The site on ribosomal silencing factor RsfS from Jeotgalibaca ciconiae poses a mixed chemical problem. Its strands, loops and helical surface present aliphatic and aromatic side chains interspersed with charged ones, so a binder must cover the nonpolar surface without stranding a charge away from water. The binder here is a nanobody, and both chains are numbered sequentially rather than by an antibody scheme.

Target sequence: MDKQIGGNNILNSEEILEVVVKAADDKLAEDIMVLDVRGLTSLGDYFVVMNGRNERQMGAIIDGIVEAAHKNKIAIKNQEGKDSGSWTLLDLTDVIVHVFSSSDRSYYNLEKLWSDAPLVDISGMVSE

Starting nanobody: EVQLVESGGGLVQAGGSLRLSCVASGINIEFSILAWYRQPPGNERDWVATIFGDIKNYADSVKGRFTVSRDNAKNTLYLQMNSLEPEDTATYYCWDVSRNIWGQGTLVTVSS

Co-folded model of the target and the binder:
Amino acid sequence: MDKQIGGNNILNSEEILEVVVKAADDKLAEDIMVLDVRGLTSLGDYFVVMNGRNERQMGAIIDGIVEAAHKNKIAIKNQEGKDSGSWTLLDLTDVIVHVFSSSDRSYYNLEKLWSDAPLVDISGMVSE
Amino acid sequence: EVQLVESGGGLVQAGGSLRLSCVASGINIEFSILAWYRQPPGNERDWVATIFGDIKNYADSVKGRFTVSRDNAKNTLYLQMNSLEPEDTATYYCWDVSRNIWGQGTLVTVSS
Repeated sequence: MDKQIGGNNILNSEEILEVVVKAADDKLAEDIMVLDVRGLTSLGDYFVVMNGRNERQMGAIIDGIVEAAHKNKIAIKNQEGKDSGSWTLLDLTDVIVHVFSSSDRSYYNLEKLWSDAPLVDISGMVSE
Repeated sequence: EVQLVESGGGLVQAGGSLRLSCVASGINIEFSILAWYRQPPGNERDWVATIFGDIKNYADSVKGRFTVSRDNAKNTLYLQMNSLEPEDTATYYCWDVSRNIWGQGTLVTVSS
């Protein structure tokens, strides 16, 4: 694993995850949850779910992640749903990001999904 | 046009099995959070199962009897229902939770 950031180094999936979470946290994304899906699916290494309080904050979160990805030379393979105002998918190859724009409890069923999921401790990636 | 279409419902005797399908068109469900809900006659919709990637969760009432799965190549969500009971009688709906899109439902009737 190459830890060097100078030059044209390719980030591994854990480094990409850290970039994403820190960028989202900088934009005050809420309820950031990370699932370690290595060995469970071939779709990627990490699934990241988060909320914005409203459509405007959701947009700021997405733009922050995209800008951070560009600065770190992380490829964005696909982006879906940006104009919906309720949900956006960012496909960063090994890290798949779901951003929801909701302040209600419409996602209460997602809590049951987490009960069986291998969550990643992200406390070292977010501010206070 | 985006659609979710359920099929595979019908009449089955208690103890029997059915497999429900939900075919998506106009979207790719590969990264979707997907769920099955059911609405018994005269009642509210109840959660049955959720799948996200290959991570699955089930309502207690169906755990061990029902299995949710997906086939991304066919853009299809499945619900395998075994050991059916009369209380499983309901209209079953698939839901793309990510996009908040519901199917039209398929009726399952379990006779004693």

Every structure and every effect on binding described here comes from computation, not experiment. Each mutant is built on the running best and compared with it, beginning with the starting nanobody. Residues belong to the binder unless assigned to the target.

## Mutant 1

After D54->Y and N57->R, the binder is predicted to bind more loosely. In the starting design, D54 rests against target L40 and T41, while N57 hydrogen-bonds to target S115 and the backbone of target K112. The mutant cannot be placed reliably. Arginine near the target's lysine could be repelled, but neither edit can be singled out.

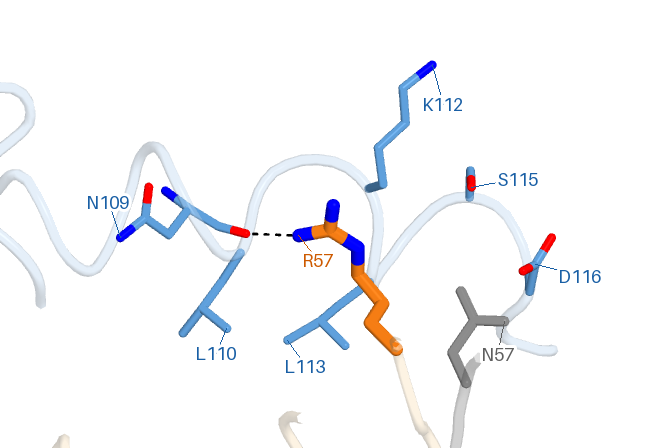
N57->R near target K112, L113 and S115, with the old side chain gray, the new one orange and target residues blue. Only one of the repeated predictions is pictured each time, with dashes for its possible hydrogen bonds; the text follows the consensus of the predictions, so the two can differ.

## Mutant 2

Given F52->G, S98->H and R99->N, the model would expect greatly diminished binding. F52 had filled a largely nonpolar patch formed by target L35, F47, V49, H98 and W114. S98 and R99 lay against target W87, with R99 forming a salt bridge to target E80. No dependable pose emerges, plausibly because both a ring and a charge pair are removed.

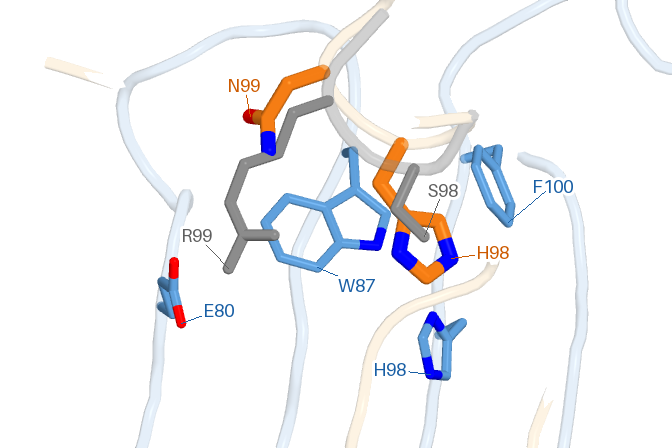
S98->H and R99->N laid onto the earlier design's pose, near target E80, W87, H98 and F100.

## Mutant 3

Adding E30->D and I55->V is expected to make binding tighter. Both edits shorten a CDR side chain while preserving its character. D30 keeps the contact with target L43, position 55 moves from target L40 to L35, and F31 now reaches target D91. The smaller residues may let the loops settle closer, though their contributions cannot be separated. This mutant becomes the running best.

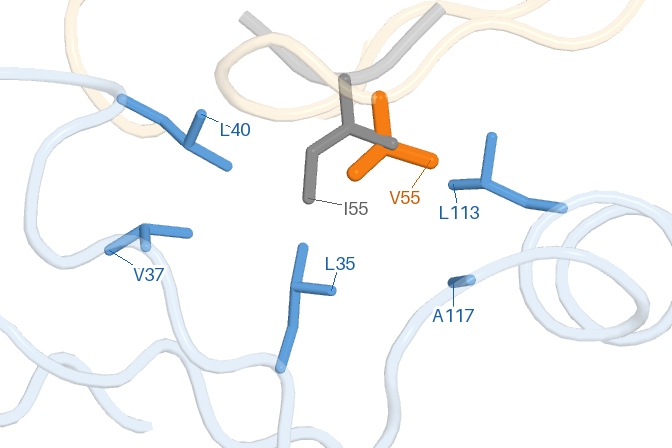
I55->V among target L35, V37, L40, L113 and A117.

## Mutant 4

Predicted affinity following I33->F, F52->S and V55->W decreases sharply. I33 had touched target F100 and L110, V55 target L35, and F52 the nonpolar patch around target F47 and W114. The mutant has no trustworthy pose, so it is only an inference that added rings elsewhere fail to replace the one removed.

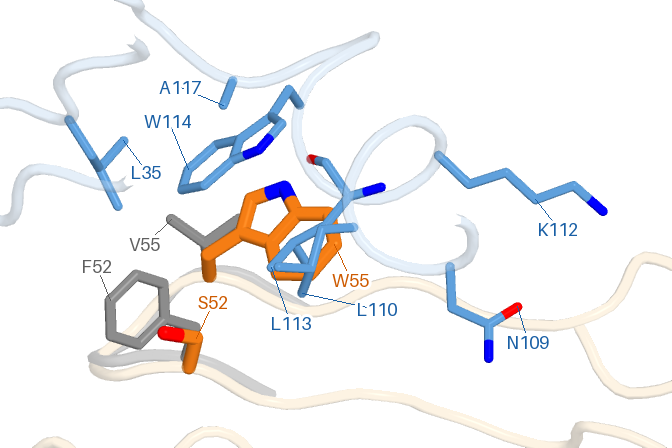
F52->S and V55->W laid onto the earlier design's pose, near target L35, L113 and W114.

## Mutant 5

The binder bearing F52->S, V55->F and R99->H is predicted to stick to the target worse than the running best. Serine only grazes the patch that F52 filled, and H99 stays on target W87 without the salt bridge to target E80. In a shifted pose, F55 meets target L40 and W114, I33 gains target H98 and W114, and F31 trades target L43, L89 and D91 for E80. The new contacts apparently compensate incompletely.

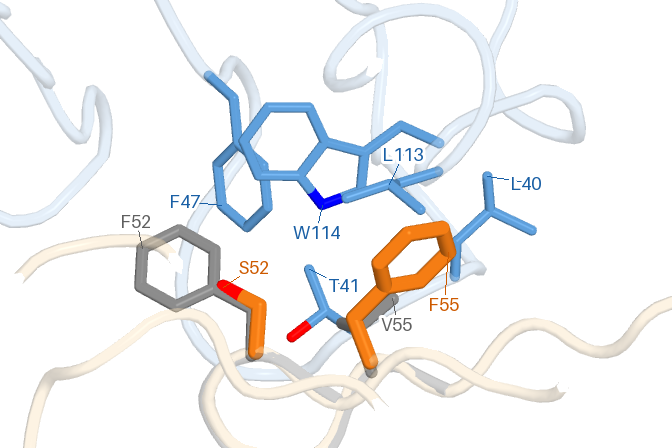
F52->S and V55->F with the old binder laid onto the new pose, near target L40, F47 and W114.

## Mutant 6

After D30->Y, N57->H and V97->I, the binder is expected to bind far more loosely. D30 had touched target L43, N57 had hydrogen-bonded to the backbone of target K112, and V97 had only brushed target F100 and S106. All the replacements are bulkier, but without a reliable structure the cause remains open.

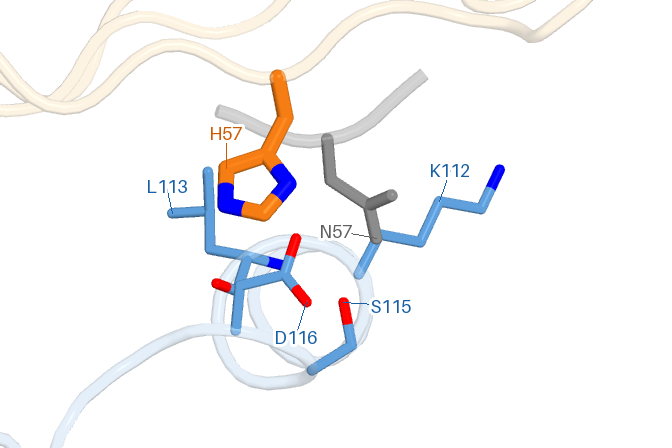
N57->H beside target K112, L113, S115 and D116.

## Mutant 7

Given I33->W, G53->Y and W95->F, the model would expect much poorer binding. W33 adds target L113 to its neighbors, and Y53 spreads over target T41, L43, F47 and I96, while F95 gives up target S106 and skims Y108. Meanwhile F31 loses target L43 and D91 and its backbone hydrogen bond to target H98. The larger rings may win their contacts by displacing CDR1.

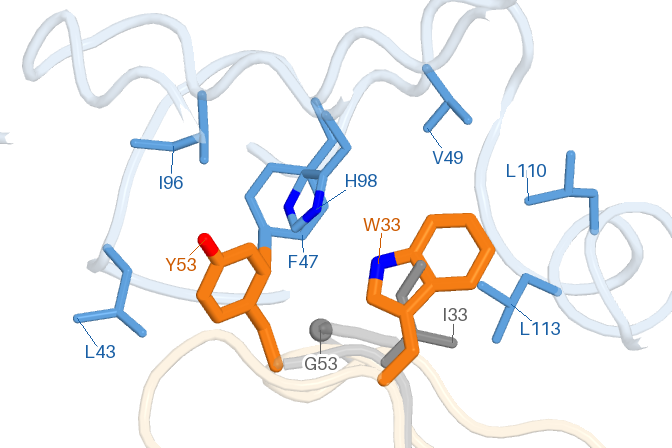
I33->W and G53->Y near target L43, F47, I96, L110 and L113.

## Mutant 8

Adding F31->W alone is predicted to make binding much weaker. Tryptophan keeps the backbone hydrogen bond to target H98 and reaches target F47, but leaves target L89 and D91. Elsewhere, I33 loses target F100, W47 loses target K112 and F52 loses target V49. The indole seems too large to sit as phenylalanine does, disturbing distant parts of the interface.

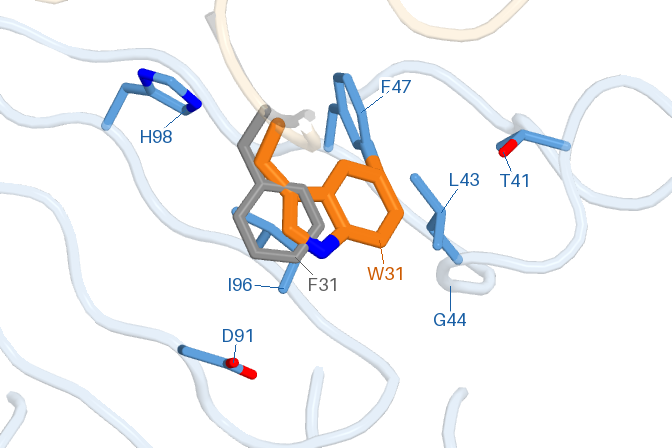
F31->W among target L43, F47, D91, I96 and H98.

## Mutant 9

Computed affinity following F31->Y decreases. Tyrosine retains target L43, L89 and I96 and the backbone hydrogen bond, losing only target D91. Its hydroxyl gains no hydrogen bond to the target, so it may add bulk and a desolvation cost with nothing in return.

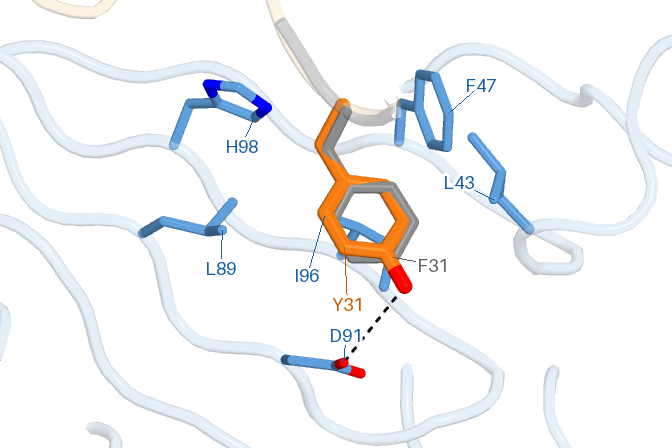
F31->Y among target L43, L89, D91, I96 and H98.

## Mutant 10

The binder bearing T50->I and S98->E is expected to stick far worse than the running best. T50 had touched target L113, and S98 target W87. A carboxylate could be costly against that aromatic surface, but the mutant's placement is too uncertain to assign blame.

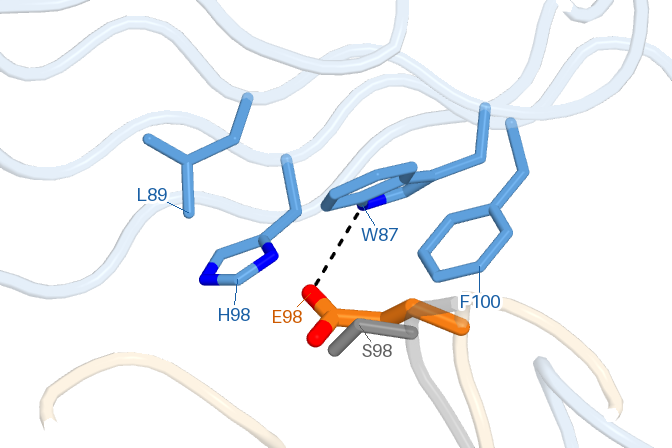
S98->E near target W87, L89, H98 and F100.

## Mutant 11

After V55->I and S98->W, the binder is predicted to bind much more loosely. No credible pose shows what becomes of the contacts from V55 to target L35 and from S98 to target W87. The starting design accommodated I55, so suspicion falls on the bulky tryptophan, though it is not tested alone.

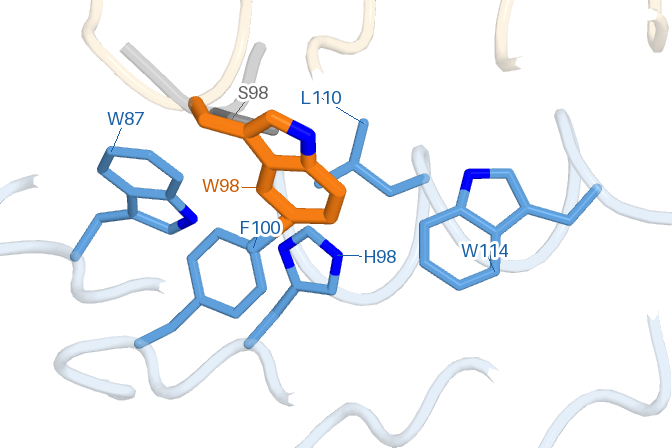
S98->W near target W87, H98, F100, L110 and W114.

## Mutant 12

Given N57->A, V97->M and S98->P, the model would expect greatly improved binding. A57 gives up the hydrogen bond but nestles against target K112 and L113. M97 settles onto target F100 and L110, where valine made only glancing contact, and P98 covers target F100 as well as W87. I33 loses target F100. Better nonpolar coverage, perhaps with a CDR3 stiffened by proline, could explain the gain. All three edits carry forward into the new running best.

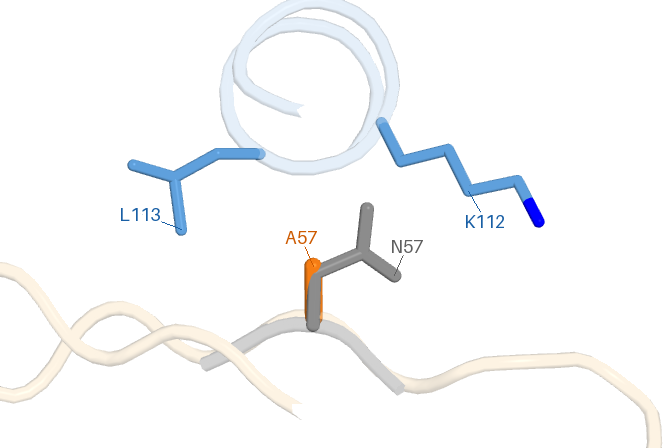
N57->A beside target K112 and L113.

## Mutant 13

Adding F31->L, F52->L and P98->M is expected to make binding far weaker. L31 keeps most of its surroundings, but L52 retains only target F47 and L113, losing L35, V49, H98 and W114. M98 exchanges target F100 for H98, and I33 picks up both. The underfilled patch at position 52 is a plausible cause, as is the loss of proline.

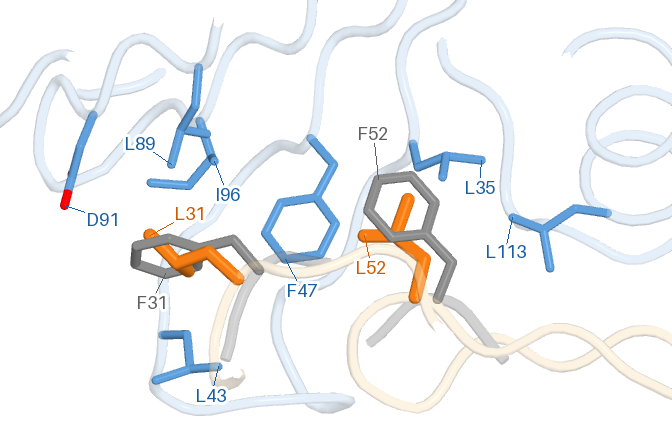
F31->L and F52->L among target L35, L43, F47, L89, I96 and L113.

## Mutant 14

Predicted affinity following D30->L, Y58->Q and P98->T falls steeply. Position 30 still touches target L43, and position 58 remains marginal to target K112. T98 trades target F100 for H98, while F31 loses target D91. A new salt bridge from D60 to target K112 does not rescue the mutant, and these modest changes only partly explain so large a drop.

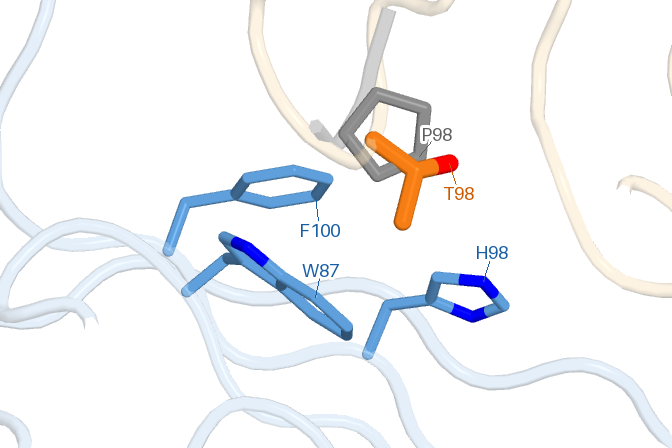
P98->T beside target W87, H98 and F100.

## Mutant 15

The binder bearing G53->A is predicted to stick better than the running best. Glycine scarcely reached target F47, whereas alanine's methyl group rests against it. This probably fills a small gap without the crowding suspected for tyrosine in mutant 7. A53 joins the running best.

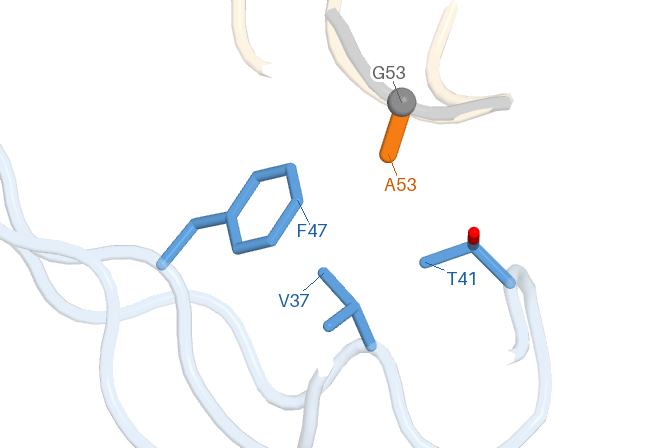
G53->A near target V37, T41 and F47.

## Mutant 16

After F31->Y, F52->M and R99->K, the binder is expected to bind far more loosely. Y31 loses target F47, L89 and D91, M52 loses target H98, and D54 leaves target L40. K99 keeps its positive charge and its contact with target W87, yet forms no salt bridge to target E80. Tyrosine was already unfavorable alone, and the other edits may deepen the loss.

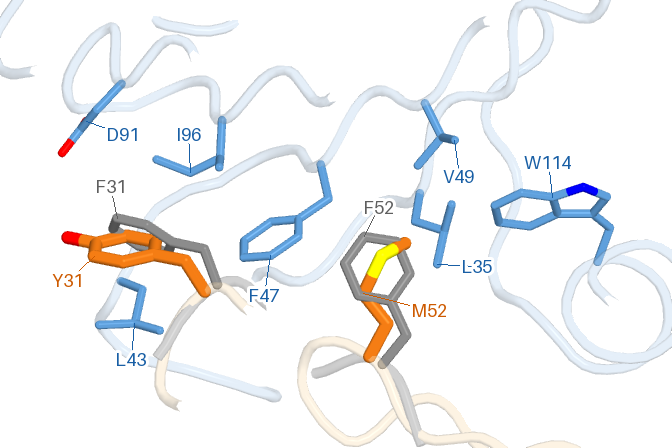
F52->M and F31->Y among target L35, L43, F47, V49, I96 and W114.

## Mutant 17

Given V55->L and P98->M, the model would expect strongly diminished binding. V55 by now lies against target L113 and A117. Leucine swaps target L113 for L40, and A53 loses target F47, suggesting a nudged CDR2. M98 keeps proline's partners and adds target H98, so any cost there may lie in loop flexibility.

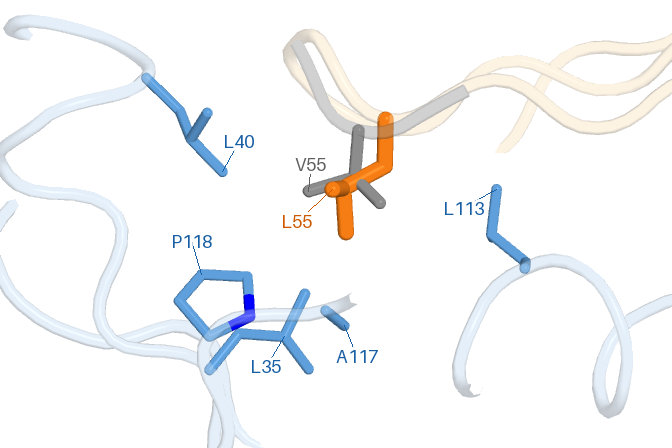
V55->L among target L35, L40, L113, A117 and P118.

## Mutant 18

Adding D30->E, V55->L and A57->E is predicted to make binding much weaker. E30 leaves target L43 and hydrogen-bonds to the backbone of target S42, while L55 adds target L35 and W114. E57 forms a salt bridge with target K112 but also approaches the negative target D116. F31 loses target L89 and D91, and T50 loses target L113. Repulsion and disturbed packing may outweigh the gains.

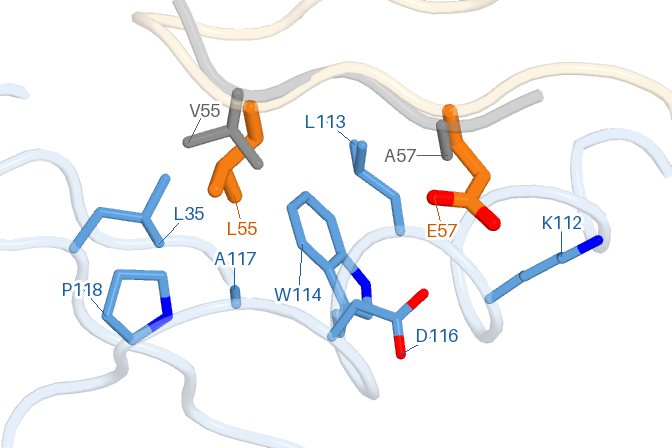
V55->L and A57->E near target L35, K112, L113, W114 and D116.

## Mutant 19

Modelled affinity following F31->L, M97->T and P98->Y drops substantially. L31 keeps its backbone hydrogen bond but loses target L43, F47 and D91. T97 has no persistent partner where methionine reached target F100 and L110. Y98 adds target H98 and A53 adds target V37, apparently too little to offset the uncovered surface.

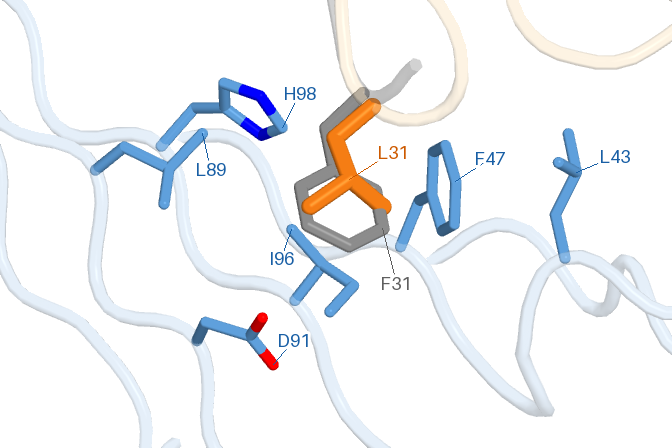
F31->L among target L43, F47, L89, D91, I96 and H98.

## The resulting design

The best design overall is mutant 15, which combines E30->D, G53->A, I55->V, N57->A, V97->M and S98->P. It has a confidently modelled interface and is predicted to bind far better than the starting nanobody.

Final sequence: EVQLVESGGGLVQAGGSLRLSCVASGINIDFSILAWYRQPPGNERDWVATIFADVKAYADSVKGRFTVSRDNAKNTLYLQMNSLEPEDTATYYCWDMPRNIWGQGTLVTVSS

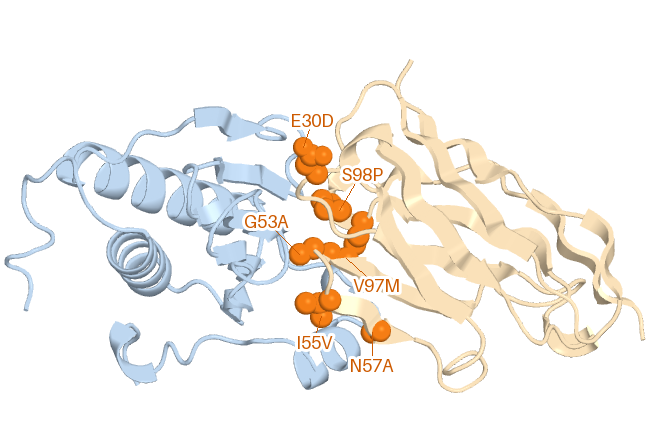
The whole final complex, with the target pale blue, the binder pale orange and side chains that differ from the start as orange spheres.

## What the target wants

The predictions favor phenylalanine at both 31 and 52. F31 sits among target L43, F47, L89, D91 and I96, with a backbone hydrogen bond to target H98, and either tyrosine or tryptophan alone makes it worse. F52 spans target L35, F47, V49, H98, L113 and W114. Every mutant replacing it fares worse, although always with other edits.

Around these rings, the predictions favor compact side chains: alanine at 53 against target F47, valine at 55 against target L113 and A117, alanine at 57 against target K112 and L113, and aspartate at 30 beside target L43. In CDR3, they favor M97 and P98 over the surface formed by target W87, F100 and L110. Of these substitutions, only A53 is supported in isolation.

The final model pairs R99 with target E80, a bridge that neither lysine nor histidine reproduces, and framework D60 with target K112. The predictions argue against bulky additions that unseat F31, against losing the proline at 98, and against an acid at 57 near target D116. Throughout, they favor added contacts that leave the existing packing largely intact.